# Editing a nanobody against an HD domain-containing protein

The target was an HD domain-containing protein from Bacillota.

Target sequence: MAAWQRVIDLFRFKLRKDDRQLAESYLEEAGLFLFNQMSYADQKHAVNVGRYLLSDKIDTTGADLKLLIKAALLHDVGKVKGEIAWWNRIIVGVIRRFFPKLRQKRAKRGEAGLGHALYVDLSHPDRGAYMAQSLGIDPTVVSLIKHHHDPLNEQASLELALLQIADAKS

Starting nanobody sequence: QVQLQESGGGLVQPGGSLRLSCAASGDTSDILAVGWYRQSPGKQRELVATILLNGGTHHVYSVKGRFTISRENAKNAWYLQMNSLKPEDTGVYYCHAGILFSPPSWGQGTQVTVSS

Structure prediction before any mutation:
């Protein structure tokens, strides 16, 4: 269901008012600029991750909730709108879910095409982190963006673990 | 490696204009964002403006409407047009490049002084 909703959101033009208000209440100028550079589908997904973290469905006791919500809103900013055709976004989603080894084999930085779409999908945590760092975003948030697809280990922060759970549920 | 060289700074009267240039050399293929920071006397460096690889621009509130960041796509060059300069704009201006999988690159800085 979450994956199907993301396909539907590819054809929307703007966020609902309450979704936009959530992003605006947590993000300063630079963060909101980055958030606005995502497609509306990715903006909606980011807001859904933030809402899940604010809900009673997950225990966030002990986490810095403001930083965590900022990270949720910004975690996919490495996916800049207009870079990837909508049909390739669908194909990438299928490949990521069912054929993850193919993603690593076929990702190629370059002109438009599936290889570039796979490259953006694979590299977006790093792309997003380096973009956020260049705008002076809080280093803790930058680190959460960078690592949000990394396997968890004993040194992983509570915030990183919570972000990954919320991203998977959304 | 990416090397950045700024130019265009100088002394200007309040209300005047300057255009800063930043030229990049080396392997520029992984640049994600280029921006300008400034350091006023006694203060930390602060962001002024950024341009992303898709052409999107961000200007901080204190310079919005007065400064414009731009780039020349074919030339690895970026510009900061600074209009309506005020004494509080005085400082050293640094070009900054965010680079995928690398430490950010900084220019050496160019002095901008806005004084009567």
């Amino acid at each position: 269901m979450a994956a199907w909703q993301r396909v539907i959101d590819l054809f929307r033009f703007k966020l609902r008012k309450d979704d936009r208000q959530l992003a605006e209440s947590y993000l300063e100028e630079a963060g909101l600029f980055l958030f606005n550079q995502m497609s509306y589908a990715d903006q909606k997904h980011a807001v859904n991750v933030g809402r899940y973290l604010l809900s009673d469905k997950i225990d966030t006791t002990g986490a810095d909730l403001k930083l965590l919500i900022k990270a949720a809103l910004l975690h996919d900013v490495g996916k800049v709108k207009g870079e990837i055709a909508w049909w390739n976004r669908i194909i990438v989603g299928v490949i990521r879910r069912f054929f993850p080894k193919l993603r690593q084999k076929r990702a190629k930085r370059g002109e438009a095409g599936l290889g570039h779409a796979l490259y953006v999908d694979l590299s977006h945590p790093d792309r997003g982190a380096y973009m956020a760092q260049s705008l002076g975003i809080d280093p803790t948030v930058v680190s959460l963006i960078k690592h949000h697809h990394d396997p968890l280990n004993e040194q992983a922060s509570l915030e990183l673990a919570l972000l990954q759970i919320a991203d998977a549920k959304s | 490696q990416v090397q950045l060289q700024e130019s265009g700074g100088g002394l200007v009267q309040p209300g005047g204009s300057l255009r800063l240039s930043c030229a990049a050399s080396g392997d520029t293929s992984d640049i994600l964002a280029v921006g300008w920071y400034r350091q006023s006397p006694g203060k930390q460096r602060e962001l002024v403006a950024t341009i992303l690889l898709n052409g999107g621009t961000h200007h901080v509130y204190s310079v919005k409407g007065r400064f414009t960041i731009s780039r020349e796509n074919a030339k690895n060059a970026w510009y900061l047009q600074m209009n309506s300069l005020k004494p509080e704009d005085t400082g050293v201006y640094y070009c900054h490049a965010g680079i995928l999988f690398s430490p950010p690159s900084w220019g050496q800085g160019t002095q901008v002084t806005v004084s009567s």

Every structure and every effect on binding described here was computed, not measured.

## CDR2 and CDR3 against the target helices

The first variant changed the binder's Thr57 to Phe, at a CDR2 position that only grazed target Phe33. It was predicted to bind far more weakly than its parent, the starting design. No reliable binding pose emerged, so it is only an inference that the ring was too bulky for this spot.

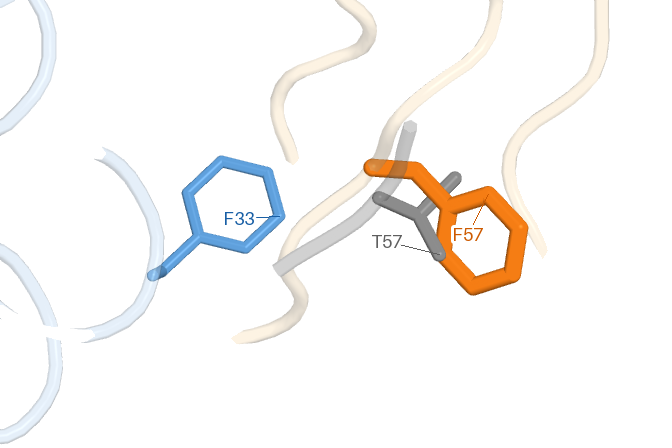
Thr57 to Phe beside target Phe33, with the old side chain in gray, the new one in orange and the target in blue. Throughout, dashed lines are the polar contacts of just the one model drawn; the discussion ignores those that don't recur across predictions.

Also in CDR2, Leu52 to Tyr replaced a side chain that lay against target Phe33, Gln37 and Met131. The predicted effect was strongly negative, and the binder could not be placed with confidence. A rigid phenol ring may have fitted this largely nonpolar patch less well than branched leucine.

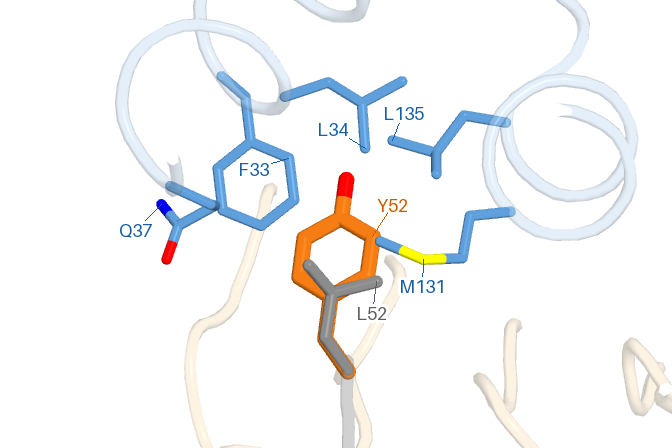
Leu52 to Tyr, overlaid on the parent's pose, with target Phe33, Leu34, Gln37, Met131 and Leu135.

In CDR3, Ile99 to Tyr altered a residue that just brushed target Tyr130. The edit was predicted to impair binding severely and left the complex uncertain. So light a contact does not explain the loss, though isoleucine may have helped shape the loop.

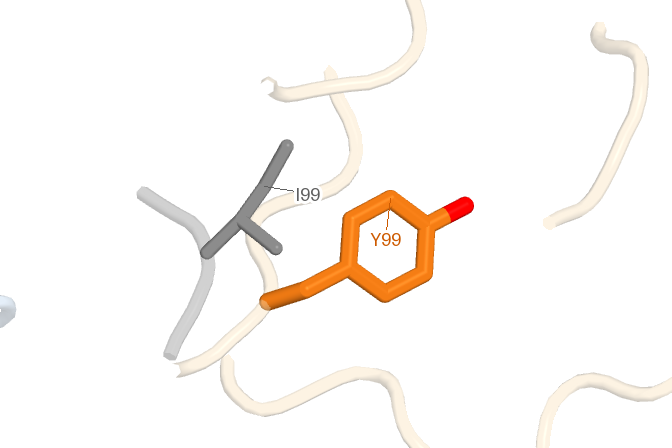
Ile99 to Tyr, with no target residue near enough to be drawn.

Leu52 to Ser put a small polar group in place of the leucine resting on target Phe33, Gln37 and Met131. This variant was predicted to bind much more weakly, with no dependable pose. Serine was probably too short and too polar to cover that surface.

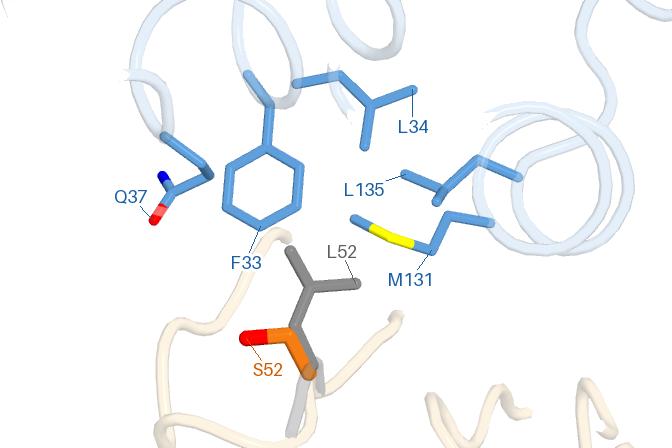
Leu52 to Ser, overlaid on the parent's pose, with target Phe33, Leu34, Gln37, Met131 and Leu135.

The CDR3 edit Ser102 to Trp enlarged a residue that made only glancing contact with target Tyr130. Its predicted effect was large and negative. There was no convincing pose to inspect, but the indole might have crowded the loop or changed its path.

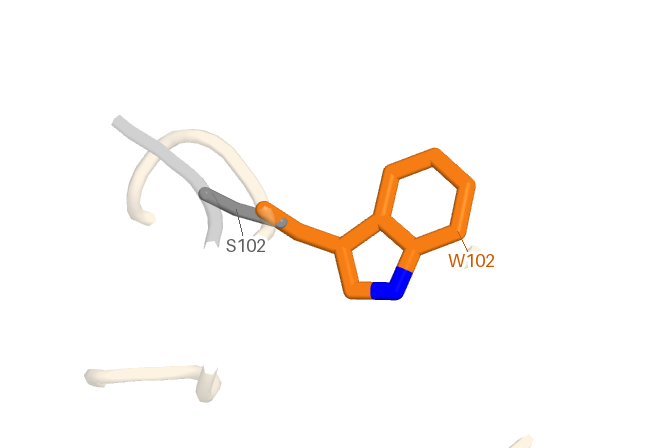
Ser102 to Trp, with no target residue within drawing distance.

Leu52 to Gln kept roughly the same bulk against target Phe33, Gln37 and Met131 while introducing an amide. It was predicted to impair binding greatly, and the binder's placement became unclear. Similar size was apparently not enough, perhaps because burying an amide is costly without well-placed hydrogen-bond partners.

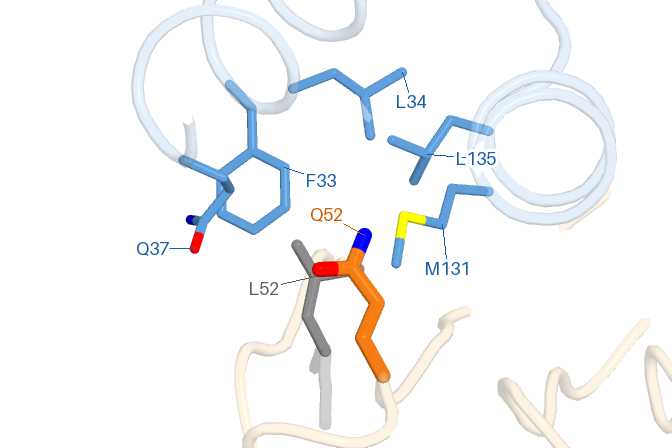
Leu52 to Gln among target Phe33, Leu34, Gln37, Met131 and Leu135.

Further along CDR2, Asn54 to Ile replaced a residue that hydrogen-bonded to target Gln37 and leaned on target Val80. The variant was predicted to bind far more weakly and gave no trustworthy pose. An isoleucine side chain cannot form hydrogen bonds, and extra nonpolar surface probably could not compensate.

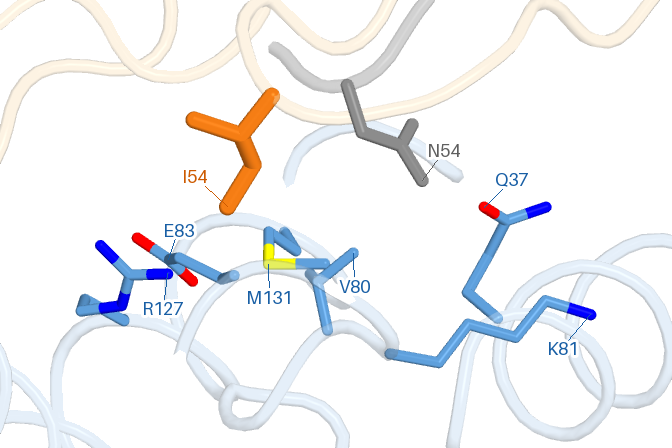
Asn54 to Ile with target Gln37, Val80, Lys81, Glu83, Arg127 and Met131.

Phe101 to Tyr added a hydroxyl to the CDR3 ring that sat against target Asp126. This edit was predicted to improve binding, and the variant became the parent. Tyr101 kept the packing and added a hydrogen bond to Asp126, the likely source of the gain, since a carboxylate is a good acceptor for a phenol hydroxyl.

Contacts also shifted elsewhere. Binder Asp30, Leu32 and Leu53 gained packing against target Arg109, Tyr130 and Glu83, respectively. Binder Tyr37 and His96 lost their contacts with target Ser134, and binder Leu52 lost its contact with target Met131.

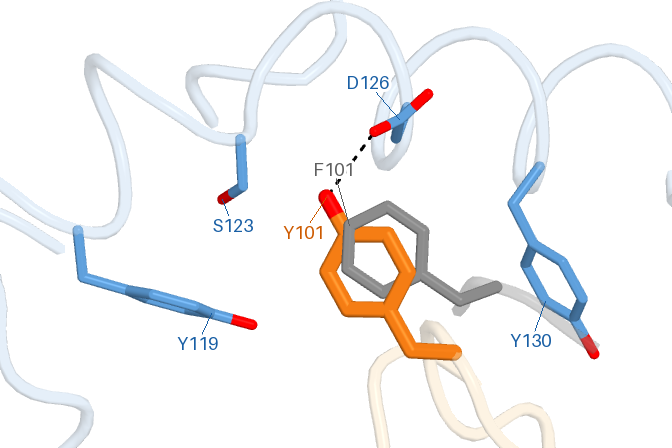
Phe101 to Tyr with target Tyr119, Ser123, Asp126 and Tyr130.

## In and around CDR1 and CDR2

On the Tyr101 parent, Leu53 to Asp placed a negative charge where the CDR2 leucine had touched target Glu83. The predicted effect was negative. Asp53 formed a salt bridge with target Arg109 and the contacts with target Ser134 returned, but hydrogen bonds were lost from binder Tyr101 to target Asp126 and from binder Asn54 to the backbone of target Lys81. Those losses, and possibly repulsion from Glu83, seem to have outweighed the new charge pair.

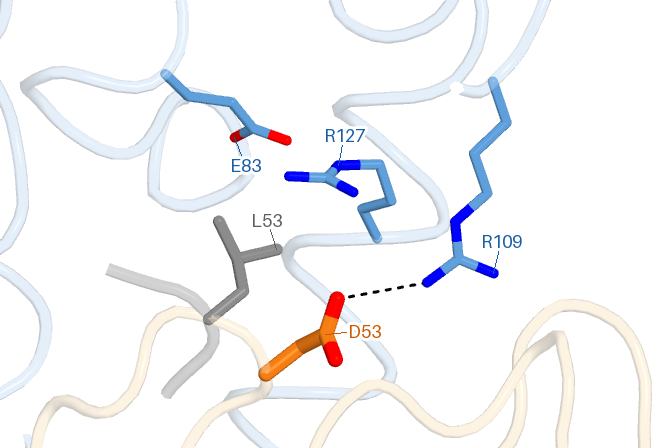
Leu53 to Asp with target Glu83, Arg109 and Arg127.

Val34 to Met lengthened a CDR1 residue that had no lasting contact with the target. The variant was predicted to bind more weakly. Methionine made no consistent contact either, so the interface offered no explanation.

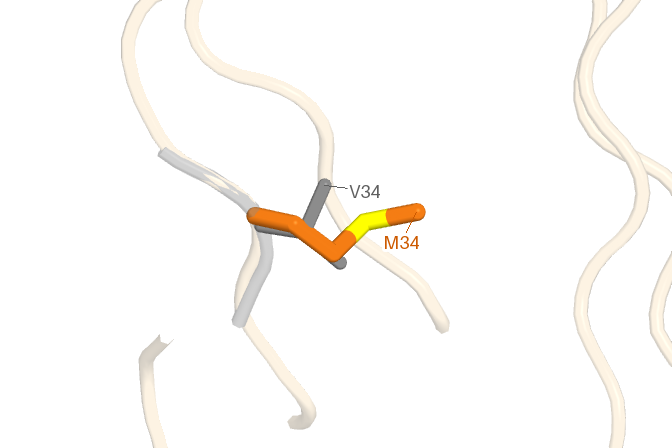
Val34 to Met, with no target residue close enough to show.

Thr57 to Tyr introduced a phenol at the CDR2 position that skimmed target Phe33. It was predicted to impair binding. Tyr57 touched Phe33 just as lightly, while the adjacent binder His58 lost its packing against target Ala30 and Leu135. A ring at position 57, whether Phe or Tyr, may disturb its neighbour while adding little of its own.

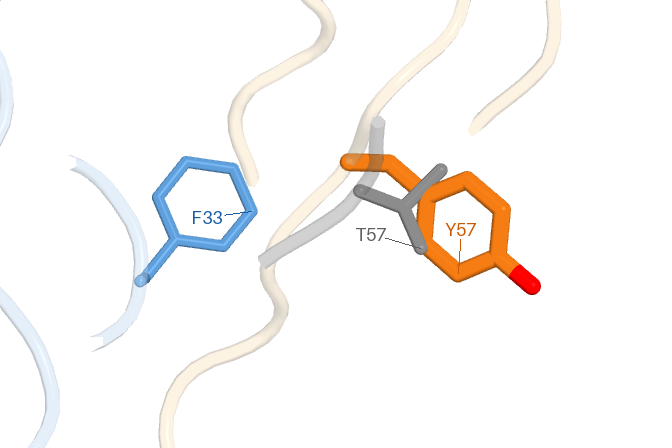
Thr57 to Tyr beside target Phe33.

## The surfaces around target Tyr130 and Phe33

In CDR3, Leu100 to Trp enlarged a side chain nestled against target Asp126 and Arg127. The predicted effect was strongly negative. Trp100 kept those contacts, reached target Tyr119, Ser123 and Tyr130, and hydrogen-bonded to Tyr119. However, binder Tyr101 lost both its hydrogen bond and its packing with Asp126, which suggests that the large ring gained its contacts at the expense of more valuable ones.

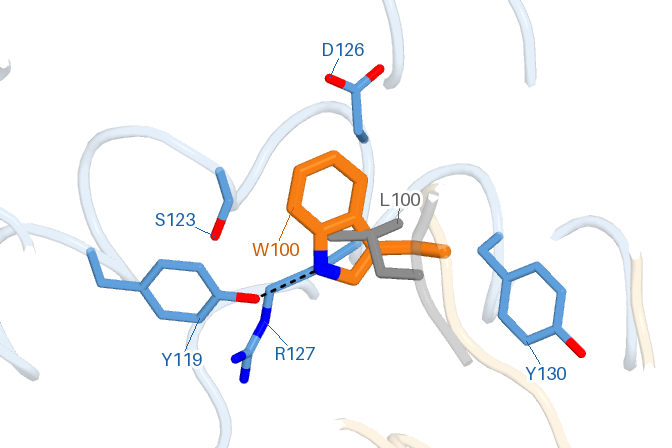
Leu100 to Trp with target Tyr119, Ser123, Asp126, Arg127 and Tyr130.

Leu52 to Phe exchanged one nonpolar side chain for another at the CDR2 position that, in this parent, contacted target Phe33 and Gln37. The variant was predicted to bind far more weakly, and no reliable pose was found. Taken with Tyr, Ser and Gln, this implied that the site needed leucine's shape as well as its hydrophobicity.

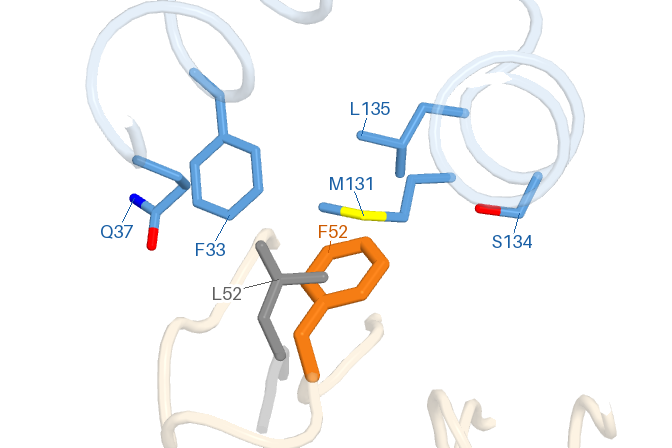
Leu52 to Phe with target Phe33, Gln37, Met131, Ser134 and Leu135.

Leu100 to Tyr set a single ring where leucine had met target Asp126 and Arg127. This edit was predicted to impair binding severely, leaving the binder without a well-defined placement. As with tryptophan, aromatic bulk may have been hard to accommodate beside binder Tyr101.

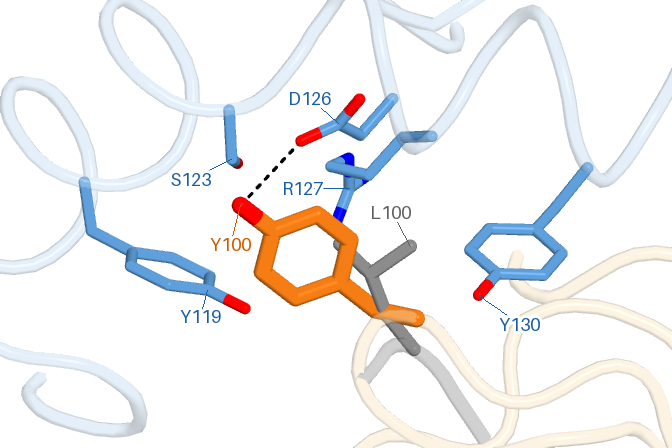
Leu100 to Tyr with target Tyr119, Ser123, Asp126, Arg127 and Tyr130.

Near the end of CDR3, Pro104 to Ile replaced a proline that scarcely reached target Tyr130. The variant was predicted to bind more tightly and became the parent, now carrying Tyr101 and Ile104. Isoleucine made no persistent contact with the target, so the contacts do not account for the gain. Removing proline's backbone constraint may have let the loop settle more favorably.

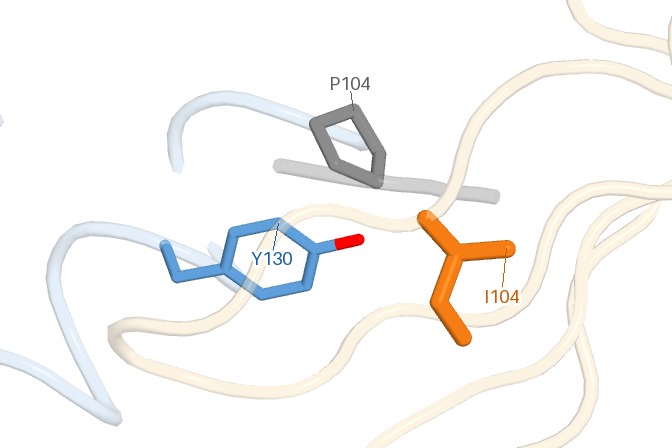
Pro104 to Ile near target Tyr130.

## The target loop at Val80 and the nearby helix

In CDR2, Asn54 to Ser shortened a residue that rested on target Val80 and hydrogen-bonded to both target Gln37 and the backbone of target Lys81. The predicted effect was large and negative. Ser54 kept only the bond to Gln37, and binder Leu53 lost its contact with target Glu83. Together with the isoleucine variant, this suggested that the position needed both polarity and enough reach to link the target's helix and loop.

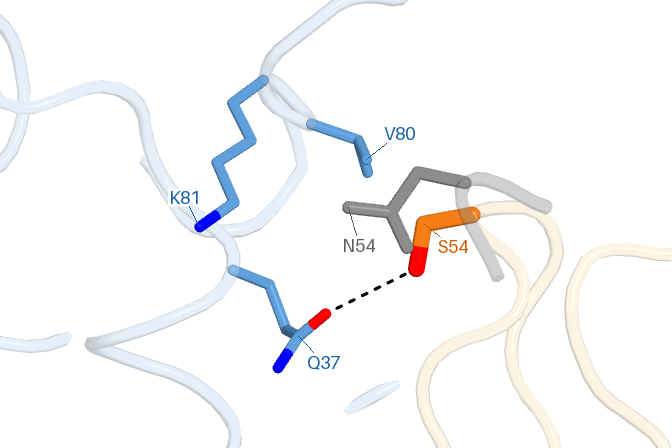
Asn54 to Ser with target Gln37, Val80 and Lys81.

Leu53 to Asp was then made on the Ile104 parent, where the leucine lay against target Val80 and Glu83. This variant was predicted to bind much more weakly. The salt bridge to target Arg109 formed again, and new hydrogen bonds involving backbone groups appeared elsewhere. As before, binder Asn54 lost its bond to the target's Lys81 backbone and binder Tyr101 lost its bond to target Asp126, so the charge pair may have drawn the binder into a poorer position.

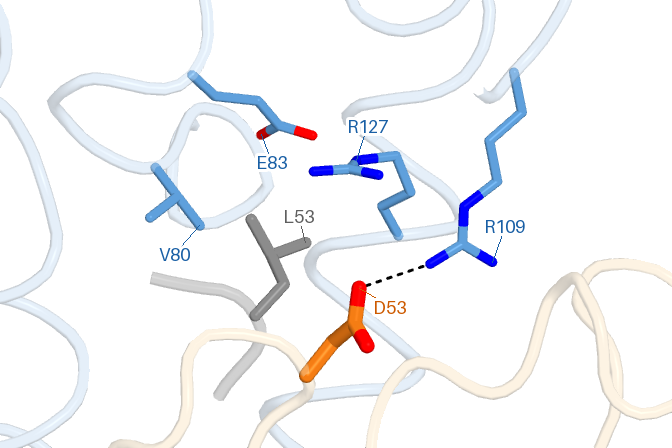
Leu53 to Asp with target Val80, Glu83, Arg109 and Arg127.

In CDR1, Leu32 to Arg brought a positive charge to a position packed against target Arg127 and Tyr130. It was predicted to impair binding greatly, and no credible pose resulted. Repulsion from Arg127 and the loss of compact nonpolar packing are plausible causes.

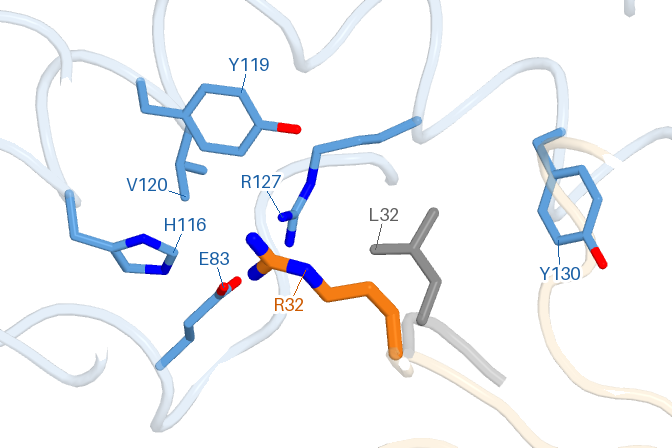
Leu32 to Arg, overlaid on the parent's pose, with target Glu83, His116, Tyr119, Val120, Arg127 and Tyr130.

## The interface as a whole

The best design carried Phe101 to Tyr and Pro104 to Ile. It was predicted to bind far more tightly than the starting nanobody, with moderate confidence in the modelled interface.

Final sequence: QVQLQESGGGLVQPGGSLRLSCAASGDTSDILAVGWYRQSPGKQRELVATILLNGGTHHVYSVKGRFTISRENAKNAWYLQMNSLKPEDTGVYYCHAGILYSPISWGQGTQVTVSS

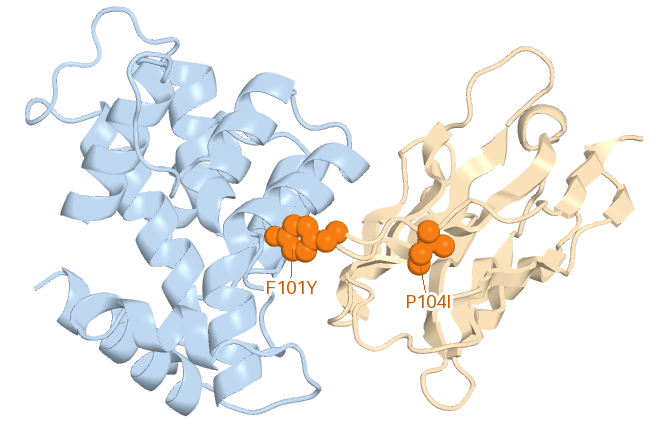
The final complex, with the target in pale blue, the binder in pale orange and the changed side chains, Tyr101 and Ile104, as orange spheres.

Against this target, the predictions favor a CDR2 with leucine at position 52 on target Phe33 and Gln37, leucine at 53 on target Val80 and Glu83, and asparagine at 54 bridging target Gln37 and the Lys81 backbone. Along the target helix bearing Asp126, Arg127 and Tyr130, they favor leucines at binder positions 32 and 100, and a tyrosine at 101 that hydrogen-bonds to Asp126. Isoleucine is preferred to proline at binder position 104, apparently for an indirect reason.

The final model also had salt bridges from binder Asp30 to target Arg109 and from binder Lys64 to target Glu29. Binder Leu47 and His58 covered target Leu135, with His58 also reaching target Ala30 and Phe33. These binder positions were never edited, so their preferences remain untested.

The predictions argue against aromatic rings at binder positions 52, 57, 99, 100 and 102, arginine at 32, methionine at 34, polar side chains at 52, aspartate at 53, and a shorter or nonpolar residue at 54. They also disfavor new contacts, even a salt bridge, gained at the cost of the hydrogen bonds made by binder Asn54 and Tyr101.